# Design review: an antibody Fv against ubiquitin-like protein 5

The target is ubiquitin-like protein 5, a small protein with a ubiquitin fold.

Target sequence: MIEVVCNDRLGKKVRVKCNQEDTIGDLKKLIAAQTGTRWEKIVLKKWYTIFKNHVSLGDYEIHDGMNLELYYL

Starting Fv: VH: QVQLVQSGAEVKKPGASVKVSCKASGYTPDSTINHWVRQAPGQGLEWMGRIIIPDGSTKYAPRLQDRVTMTRDTSTSTVYMELSSLRSEDTAVYYCARFDPELRLLYWGQGTTVTVSS VL: DVVMTQSPLSLPVTLGQPASISCKSSQSLQHSKGNFYLHWFQQRPGQSPRRLIYKVSNRDSGVPDRFSGSGSGTDFTLKISRVEAEDVGVYYCMQRLQGLGTFGQGTRLEIK

Modelled complex:
Amino acid sequence: MIEVVCNDRLGKKVRVKCNQEDTIGDLKKLIAAQTGTRWEKIVLKKWYTIFKNHVSLGDYEIHDGMNLELYYL
Amino acid sequence: QVQLVQSGAEVKKPGASVKVSCKASGYTPDSTINHWVRQAPGQGLEWMGRIIIPDGSTKYAPRLQDRVTMTRDTSTSTVYMELSSLRSEDTAVYYCARFDPELRLLYWGQGTTVTVSS
Amino acid sequence: DVVMTQSPLSLPVTLGQPASISCKSSQSLQHSKGNFYLHWFQQRPGQSPRRLIYKVSNRDSGVPDRFSGSGSGTDFTLKISRVEAEDVGVYYCMQRLQGLGTFGQGTRLEIK
């Protein structure tokens, strides 16, 4: 169990408890549940990397407490 | 297809430092992760650490943490591993390995022989 | 930290016969959802290593189906159903729990 912090452009933080074996798509669905948005409208990035839905958090080396950038389509 | 080409063999004296380069050619996604693995003569593989190429963040094996530094130059698709305070037991072949998490592919360089002798 | 112990260290095998390599970790590699960060590597003579199996049982692209991985907790196995001449080399298990990597000491597979 890890917690990631997803920051939107307005400085709002969405804190999500998840697992390293979860995919980016799974994480988007967890964010969607907390925010009332559609998971398909969510983009997650860090620096210049737009994270792909099928890849696990662990494979991207996403660790506990990591800050991700959150955008809505 | 990604190809990794490492810098040439090095001969060093104890106490010196060595810096090995590993350049990728071909397509390289932004999200790649570079590992370094070494192998002393007649011995097994030892994981040294990895660098996340987009953000430059590193994680090192505890045994080497005080002596190893990994860096990258994204403009040239090159990563570097520097090992300081060399000892004779650092004589090894040093491999770079680049993991593409989106394709689940792991690419290896040809290896760089570093010899530490007095 | 995590110690990976392989057995046997030397494995002579007759062509066409099965081979089995054991890897044991000093602590459980299991995550709460059943994932295990345990991988298998092959190094043929004079070559760079290559990954064969990732996360216990998933074959990498281009790896023949005669290679299979299994196990859980602390006990993991690589099997080769029918050894071929090109399988000669050294096999390593590796764990990546908590982002650190540790290889086993290696198992040398030879044709007898």

The site combines loops with a few helical residues. It includes Asn19 to Asp22, Asp26, a mixed aromatic and polar stretch from Lys46 to Ser56, and Asp59, Tyr60, Glu61, His63 and Met66.

Binder residues carry H: for the heavy chain or L: for the light chain, and target residues have no prefix. Numbering is sequential along each chain. All structures and binding outcomes here are computed, and none is measured. Each candidate is made from the template, the best design so far, and compared with it.

## 1. Glutamine in place of L:His31

The candidate with glutamine in place of L:His31 is predicted to bind better than the starting design. In CDR-L1, histidine only grazes Gln20 and Glu21, whereas glutamine settles against Glu21. Its neighbour L:Ser32 gains contact with Asn19 and hydrogen bonds with Met1 and Glu21, suggesting that the flexible amide lets the loop seat more closely. This becomes the template.

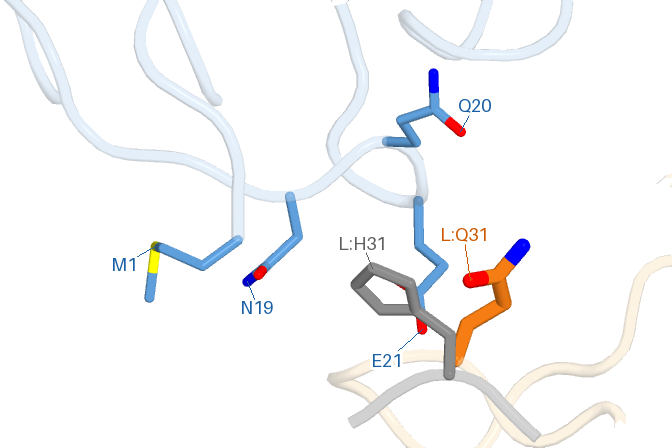
Glutamine (new, orange) in place of L:His31 (old, gray), with target Met1, Asn19, Gln20 and Glu21 in blue. Throughout, dashed lines are the polar contacts of just the one model drawn; a bond that most other predictions lack is treated as absent in the text.

## 2. Histidine in place of L:Tyr37, tyrosine in place of L:Lys55

These mutations make predicted binding no different. Histidine loses the hydrogen bond from L:Tyr37 to the Gln20 backbone, and in CDR-L2 the salt bridge to Asp59 becomes a hydrogen bond. New backbone hydrogen bonds from L:Gly34 and L:Asn35 to Glu21 may compensate. The template stays.

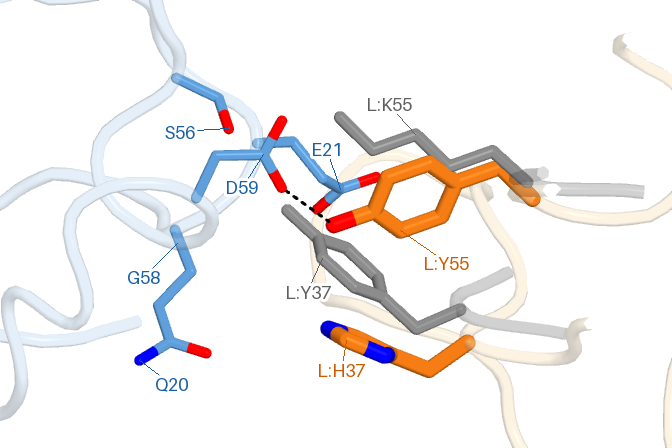
Histidine in place of L:Tyr37 and tyrosine in place of L:Lys55, with target Gln20, Glu21 and Asp59.

## 3. Tyrosine in place of H:Ser31, serine in place of L:Gln31

When both are applied, modelled binding should remain about the same. In CDR-H1, tyrosine keeps serine's contact with Thr49, reaches Phe51 and Tyr60, and hydrogen-bonds to the Tyr60 backbone. The new light-chain serine bonds to Glu21, but L:Ser32 loses the contacts it gained in candidate 1. Gains and losses may cancel, and neither mutation is kept.

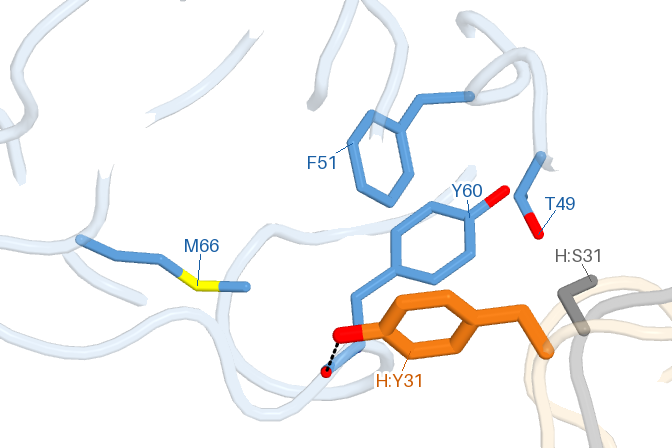
Tyrosine in place of H:Ser31, with target Thr49, Phe51, Tyr60 and Met66.

## 4. Asparagine in place of H:Ser31, leucine in place of H:Pro101

This pair is worth a look because it severely impairs predicted binding. In the template, the serine meets Thr49 and the CDR-H3 proline rests against Asp59 and Tyr60. The candidate cannot be placed reliably on the target, so no new contacts explain the loss. It is dropped.

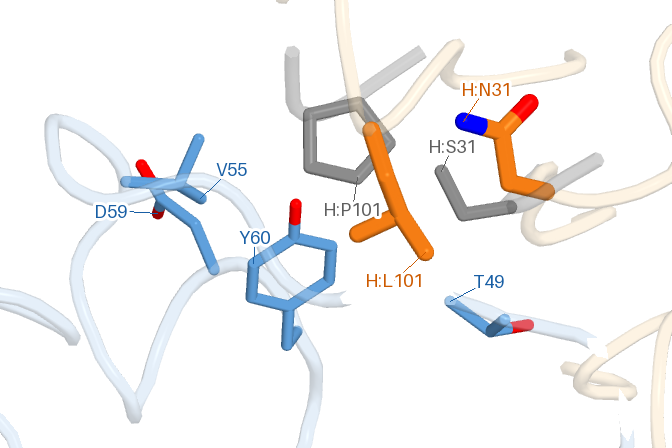
Asparagine in place of H:Ser31 and leucine in place of H:Pro101, overlaid on the template's pose, with target Thr49, Asp59 and Tyr60.

## 5. Alanine in place of H:Pro101, aspartate in place of H:Glu102

With these mutations, the Fv likely ranks far below the template in predicted binding. H:Glu102 normally lies against Lys52, Val55 and Tyr60, hydrogen-bonding to Tyr60 and, through its backbone, to His54. Alanine may loosen the loop and aspartate may fall short, but the candidate's pose is too uncertain to tell. The template stays.

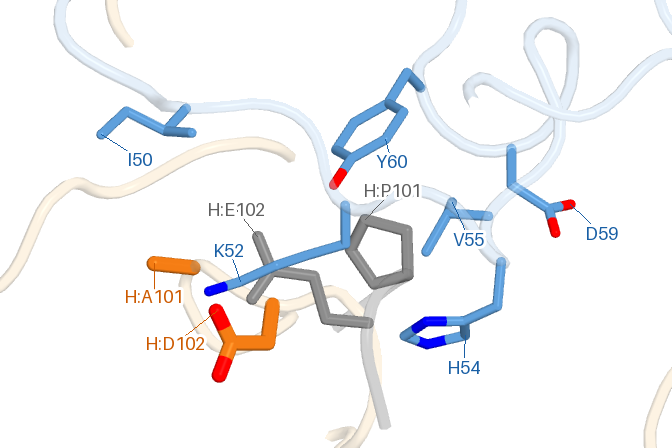
Alanine in place of H:Pro101 and aspartate in place of H:Glu102, with target Lys52, His54, Asp59 and Tyr60.

## 6. Arginine in place of H:Ile52, tryptophan in place of H:Phe99

The pair appears highly detrimental to computed binding. In CDR-H2, arginine retains contact with Glu61 and bonds to the Tyr60 backbone. In CDR-H3, tryptophan trades packing against Asp59 for a hydrogen bond to its backbone, while L:Ser32 loses Met1 and Asn19. The bulkier side chains may fit poorly despite their new bonds. Neither is kept.

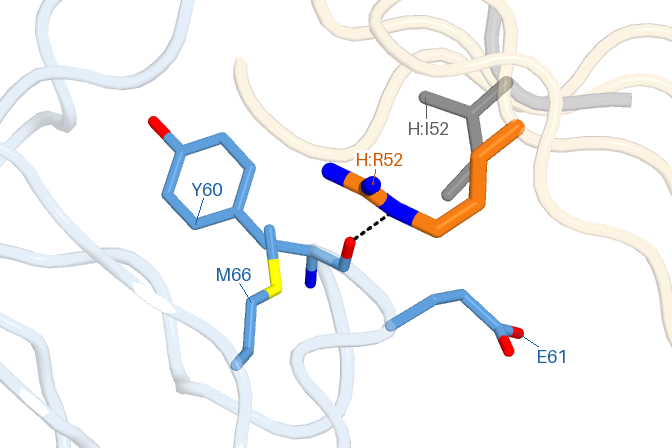
Arginine in place of H:Ile52, with target Tyr60, Glu61 and Met66.

## 7. Leucine in place of H:Pro54, lysine in place of H:Pro101

Set against the template, this candidate is predicted to bind far worse. H:Pro54 contacts Tyr48 in the template, and H:Pro101 contacts Asp59 and Tyr60. Removing both prolines may cost two loops their shape, although no dependable pose is available to show it. The candidate is dropped.

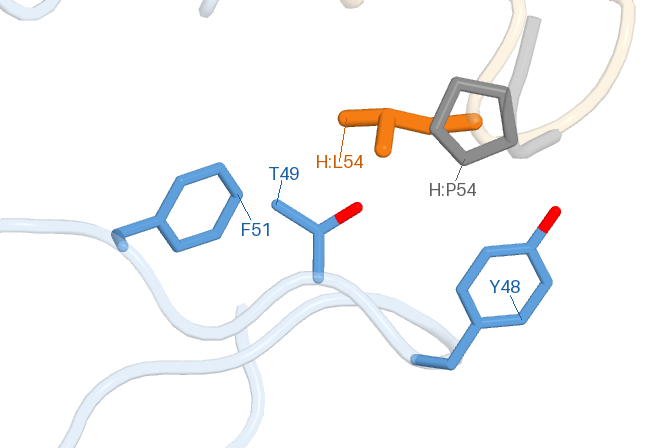
Leucine in place of H:Pro54, overlaid on the template's pose, with target Tyr48, Thr49 and Phe51.

## 8. Glutamine in place of H:Arg104, aspartate in place of L:Gln30

These mutations make predicted binding stronger. Despite its positive charge, the CDR-H3 arginine only skims Asp59 and His54, while the shorter glutamine hydrogen-bonds to Asp59. L:Lys55 gains a bond to Ser56, and CDR-L1 gains packing at Gln20 but loses some at Asn19 and Glu21. Neither L:Gln30 nor L:Asp30 holds a lasting contact, so the new glutamine offers the more direct explanation, though its effect is not isolated. Both enter the template.

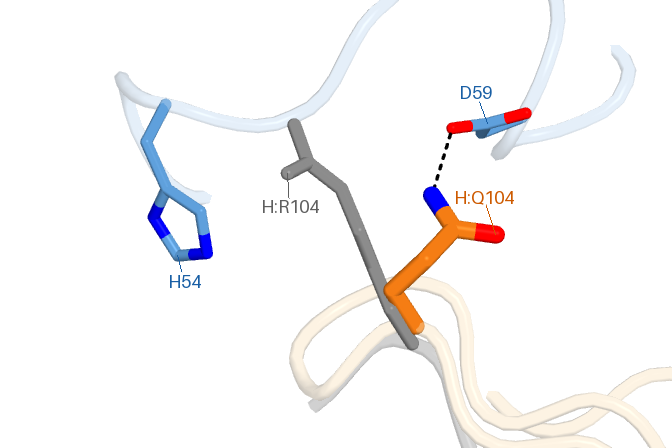
Glutamine in place of H:Arg104, with target His54 and Asp59.

## 9. Tyrosine in place of L:Arg96

When this mutation is applied, modelled binding should persist essentially unchanged. The CDR-L3 salt bridge to Glu61 gives way to a hydrogen bond and packing with the same residue. Charge here seems dispensable, perhaps because H:Arg50 also pairs with Glu61. The template keeps arginine.

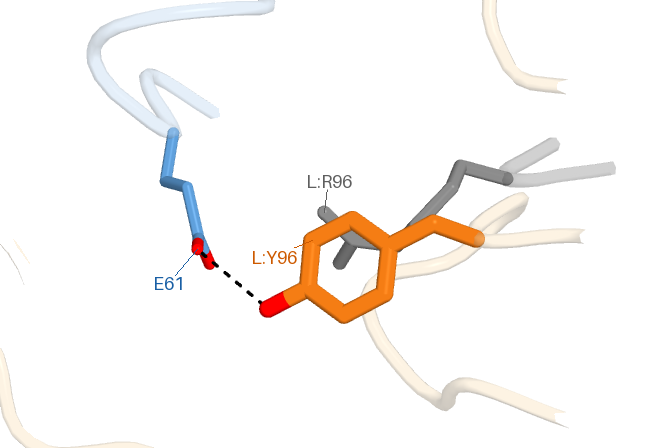
Tyrosine in place of L:Arg96, with target Glu61.

## 10. Phenylalanine in place of both H:Asp55 and L:Gln31

This pair merits attention because it hardly moves predicted binding. In CDR-H2, the ring keeps aspartate's contact with Trp47 and adds Lys46. In CDR-L1, it only brushes Gln20 and Glu21, much like the original histidine. A heavy-chain gain could be masking a light-chain loss. Neither is kept.

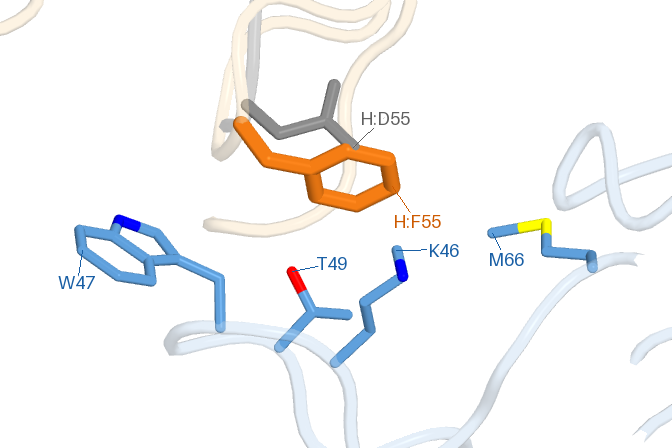
Phenylalanine in place of H:Asp55, with target Lys46, Trp47, Thr49 and Met66.

## 11. Tryptophan in place of H:Glu102

With this mutation, the Fv is expected to rank below the template as a binder. Tryptophan lies against Lys52 and His54 and preserves the backbone bond to His54. It loses Val55, along with both the packing and the hydrogen bond at Tyr60. Glutamate's reach and hydrogen-bond acceptor seem to suit this spot better than aromatic bulk, and it stays.

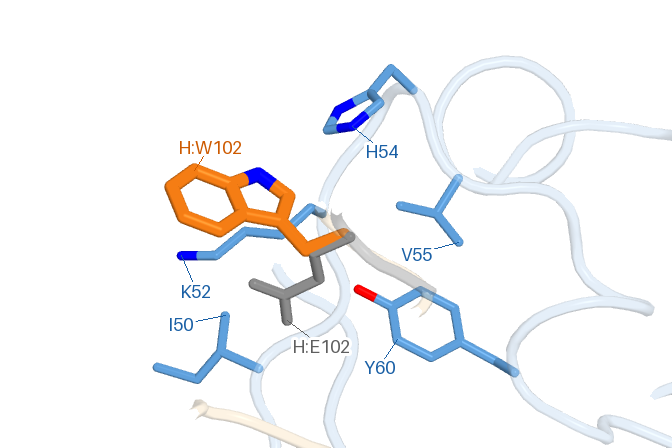
Tryptophan in place of H:Glu102, with target Lys52, His54, Val55 and Tyr60.

## 12. Tyrosine in place of H:Phe99, histidine in place of H:Gln104

Together these appear very damaging to predicted binding. Tyrosine keeps the packing against Asp59 and adds a hydrogen bond, but histidine loses glutamine's bond to that residue, and L:Lys55 lets go of Ser56. The arrangement of donors around Asp59 may matter, and either mutation could be responsible. The template stays.

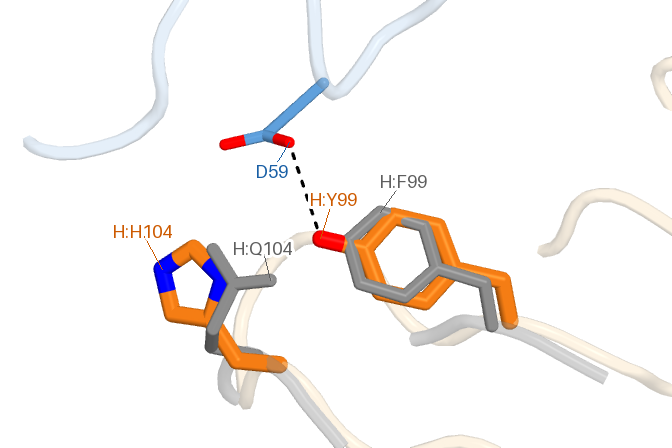
Tyrosine in place of H:Phe99 and histidine in place of H:Gln104, with target Asp59.

## 13. Asparagine in place of L:Lys55, tyrosine in place of L:Arg96

Compared with the template, this candidate's computed binding is far worse. Tyrosine engages Glu61 as it does in candidate 9, where it is neutral alone, which points to the lysine's replacement. The short asparagine loses both the Asp59 salt bridge and the Ser56 bond. Tyrosine in place of L:Lys55 still reaches Asp59 in candidate 2, so keeping that contact may matter more than charge. Neither mutation is kept.

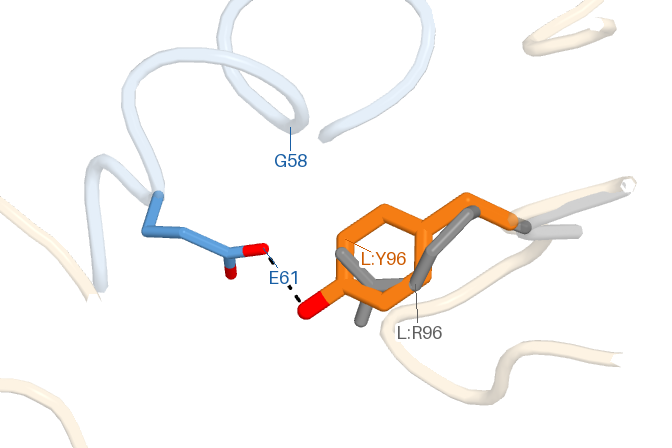
Tyrosine in place of L:Arg96, with the template overlaid on the new pose, beside target Gly58 and Glu61.

## 14. Tyrosine in place of H:Phe99, methionine in place of H:Pro101

These mutations make predicted binding much weaker. Methionine still meets Asp59 and Tyr60, while tyrosine exchanges packing for a hydrogen bond to Asp59. H:Glu102 gains a salt bridge with Lys52, but H:Gln104 loses its Asp59 bond, L:Lys55 its Ser56 bond, and H:Arg50 its packing against Glu61. The pair seems to disturb the surrounding network and is dropped.

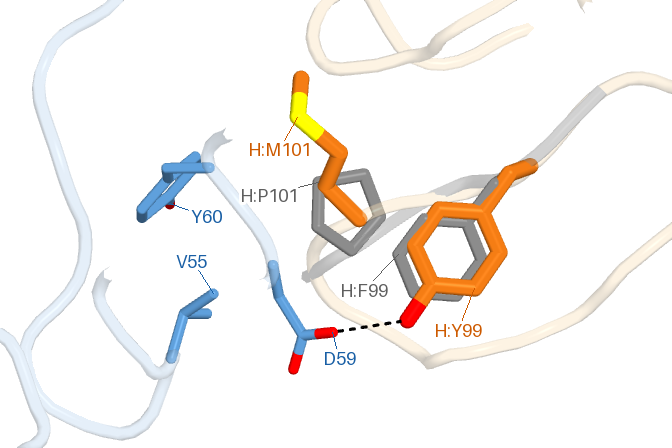
Tyrosine in place of H:Phe99 and methionine in place of H:Pro101, with target Val55, Asp59 and Tyr60.

## 15. Leucine in place of H:Ile52

When leucine is introduced, predicted binding should hold steady. Both isomers rest against Glu61, suggesting that a medium aliphatic side chain serves with either branching. Isoleucine stays.

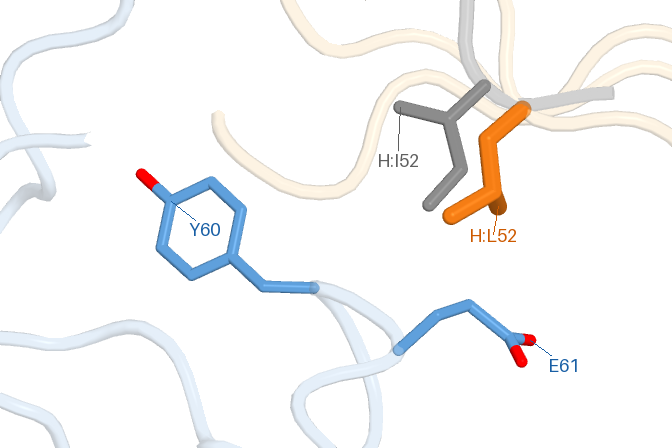
Leucine in place of H:Ile52, with target Tyr60 and Glu61.

## 16. Tyrosine in place of H:Pro54, asparagine in place of H:Ser57

This CDR-H2 pair is worth a look because it improves predicted binding. In the current template, proline only grazes Trp47 and Thr49, whereas tyrosine spreads across Lys46, Thr49, Phe51 and Met66. Asparagine just reaches His63, where serine has no stable contact. Covering this largely nonpolar patch plausibly outweighs the lost contacts with Trp47, Gln20 and Ser56, though tyrosine is not tested alone. Both mutations are kept.

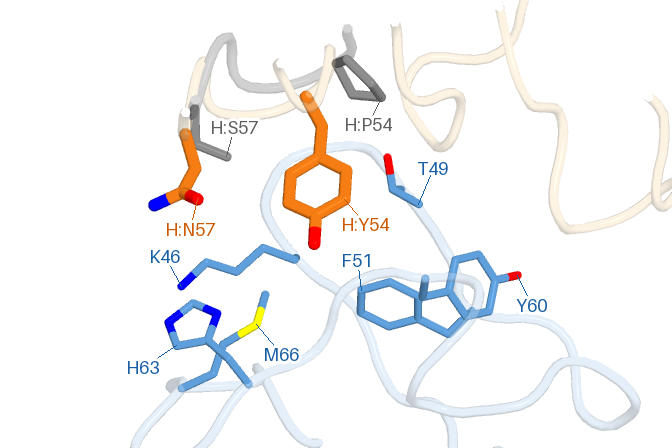
Tyrosine in place of H:Pro54 and asparagine in place of H:Ser57, with target Lys46, Thr49, Phe51, His63 and Met66.

## The resulting design

Candidate 16 is the best overall and is predicted to bind far better than the start. It carries H:Tyr54, H:Asn57, H:Gln104, L:Asp30 and L:Gln31.

Final Fv: VH: QVQLVQSGAEVKKPGASVKVSCKASGYTPDSTINHWVRQAPGQGLEWMGRIIIYDGNTKYAPRLQDRVTMTRDTSTSTVYMELSSLRSEDTAVYYCARFDPELQLLYWGQGTTVTVSS VL: DVVMTQSPLSLPVTLGQPASISCKSSQSLDQSKGNFYLHWFQQRPGQSPRRLIYKVSNRDSGVPDRFSGSGSGTDFTLKISRVEAEDVGVYYCMQRLQGLGTFGQGTRLEIK

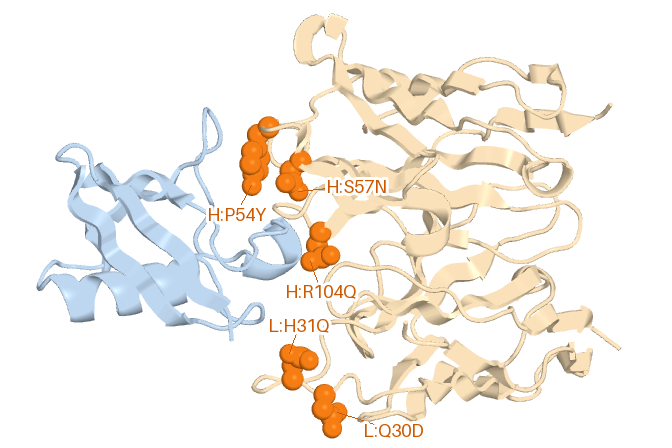
The final complex, with the target pale blue, the binder pale orange and the mutated side chains as orange spheres.

## What this target wants

The predictions favor a close fit around Asp59, Tyr60 and Glu61. Asp59 takes nonpolar packing from H:Phe99 and H:Pro101, plus donors that reach it from H:Gln104 and L:Lys55. Tyr60 pairs with the carboxylate of H:Glu102. Glu61 takes a salt bridge from H:Arg50 and aliphatic contact from H:Ile33 and H:Ile52, and it accepts either L:Arg96 or tyrosine there.

At the edges, the favored designs put an aromatic ring, H:Tyr54, against Phe51 and Met66, and a flexible polar residue, L:Gln31, against Glu21. Nearby, the positive L:Lys33 pairs with Asp22 and Asp26 in the final model.

The predictions disfavor tryptophan in place of H:Glu102 and a short side chain in place of L:Lys55. Every candidate that replaces H:Phe99 or H:Pro101 fares far worse, although each also carries another mutation. Both are best left alone, since added hydrogen bonds do not appear to repay a disturbed fit at the centre of the site.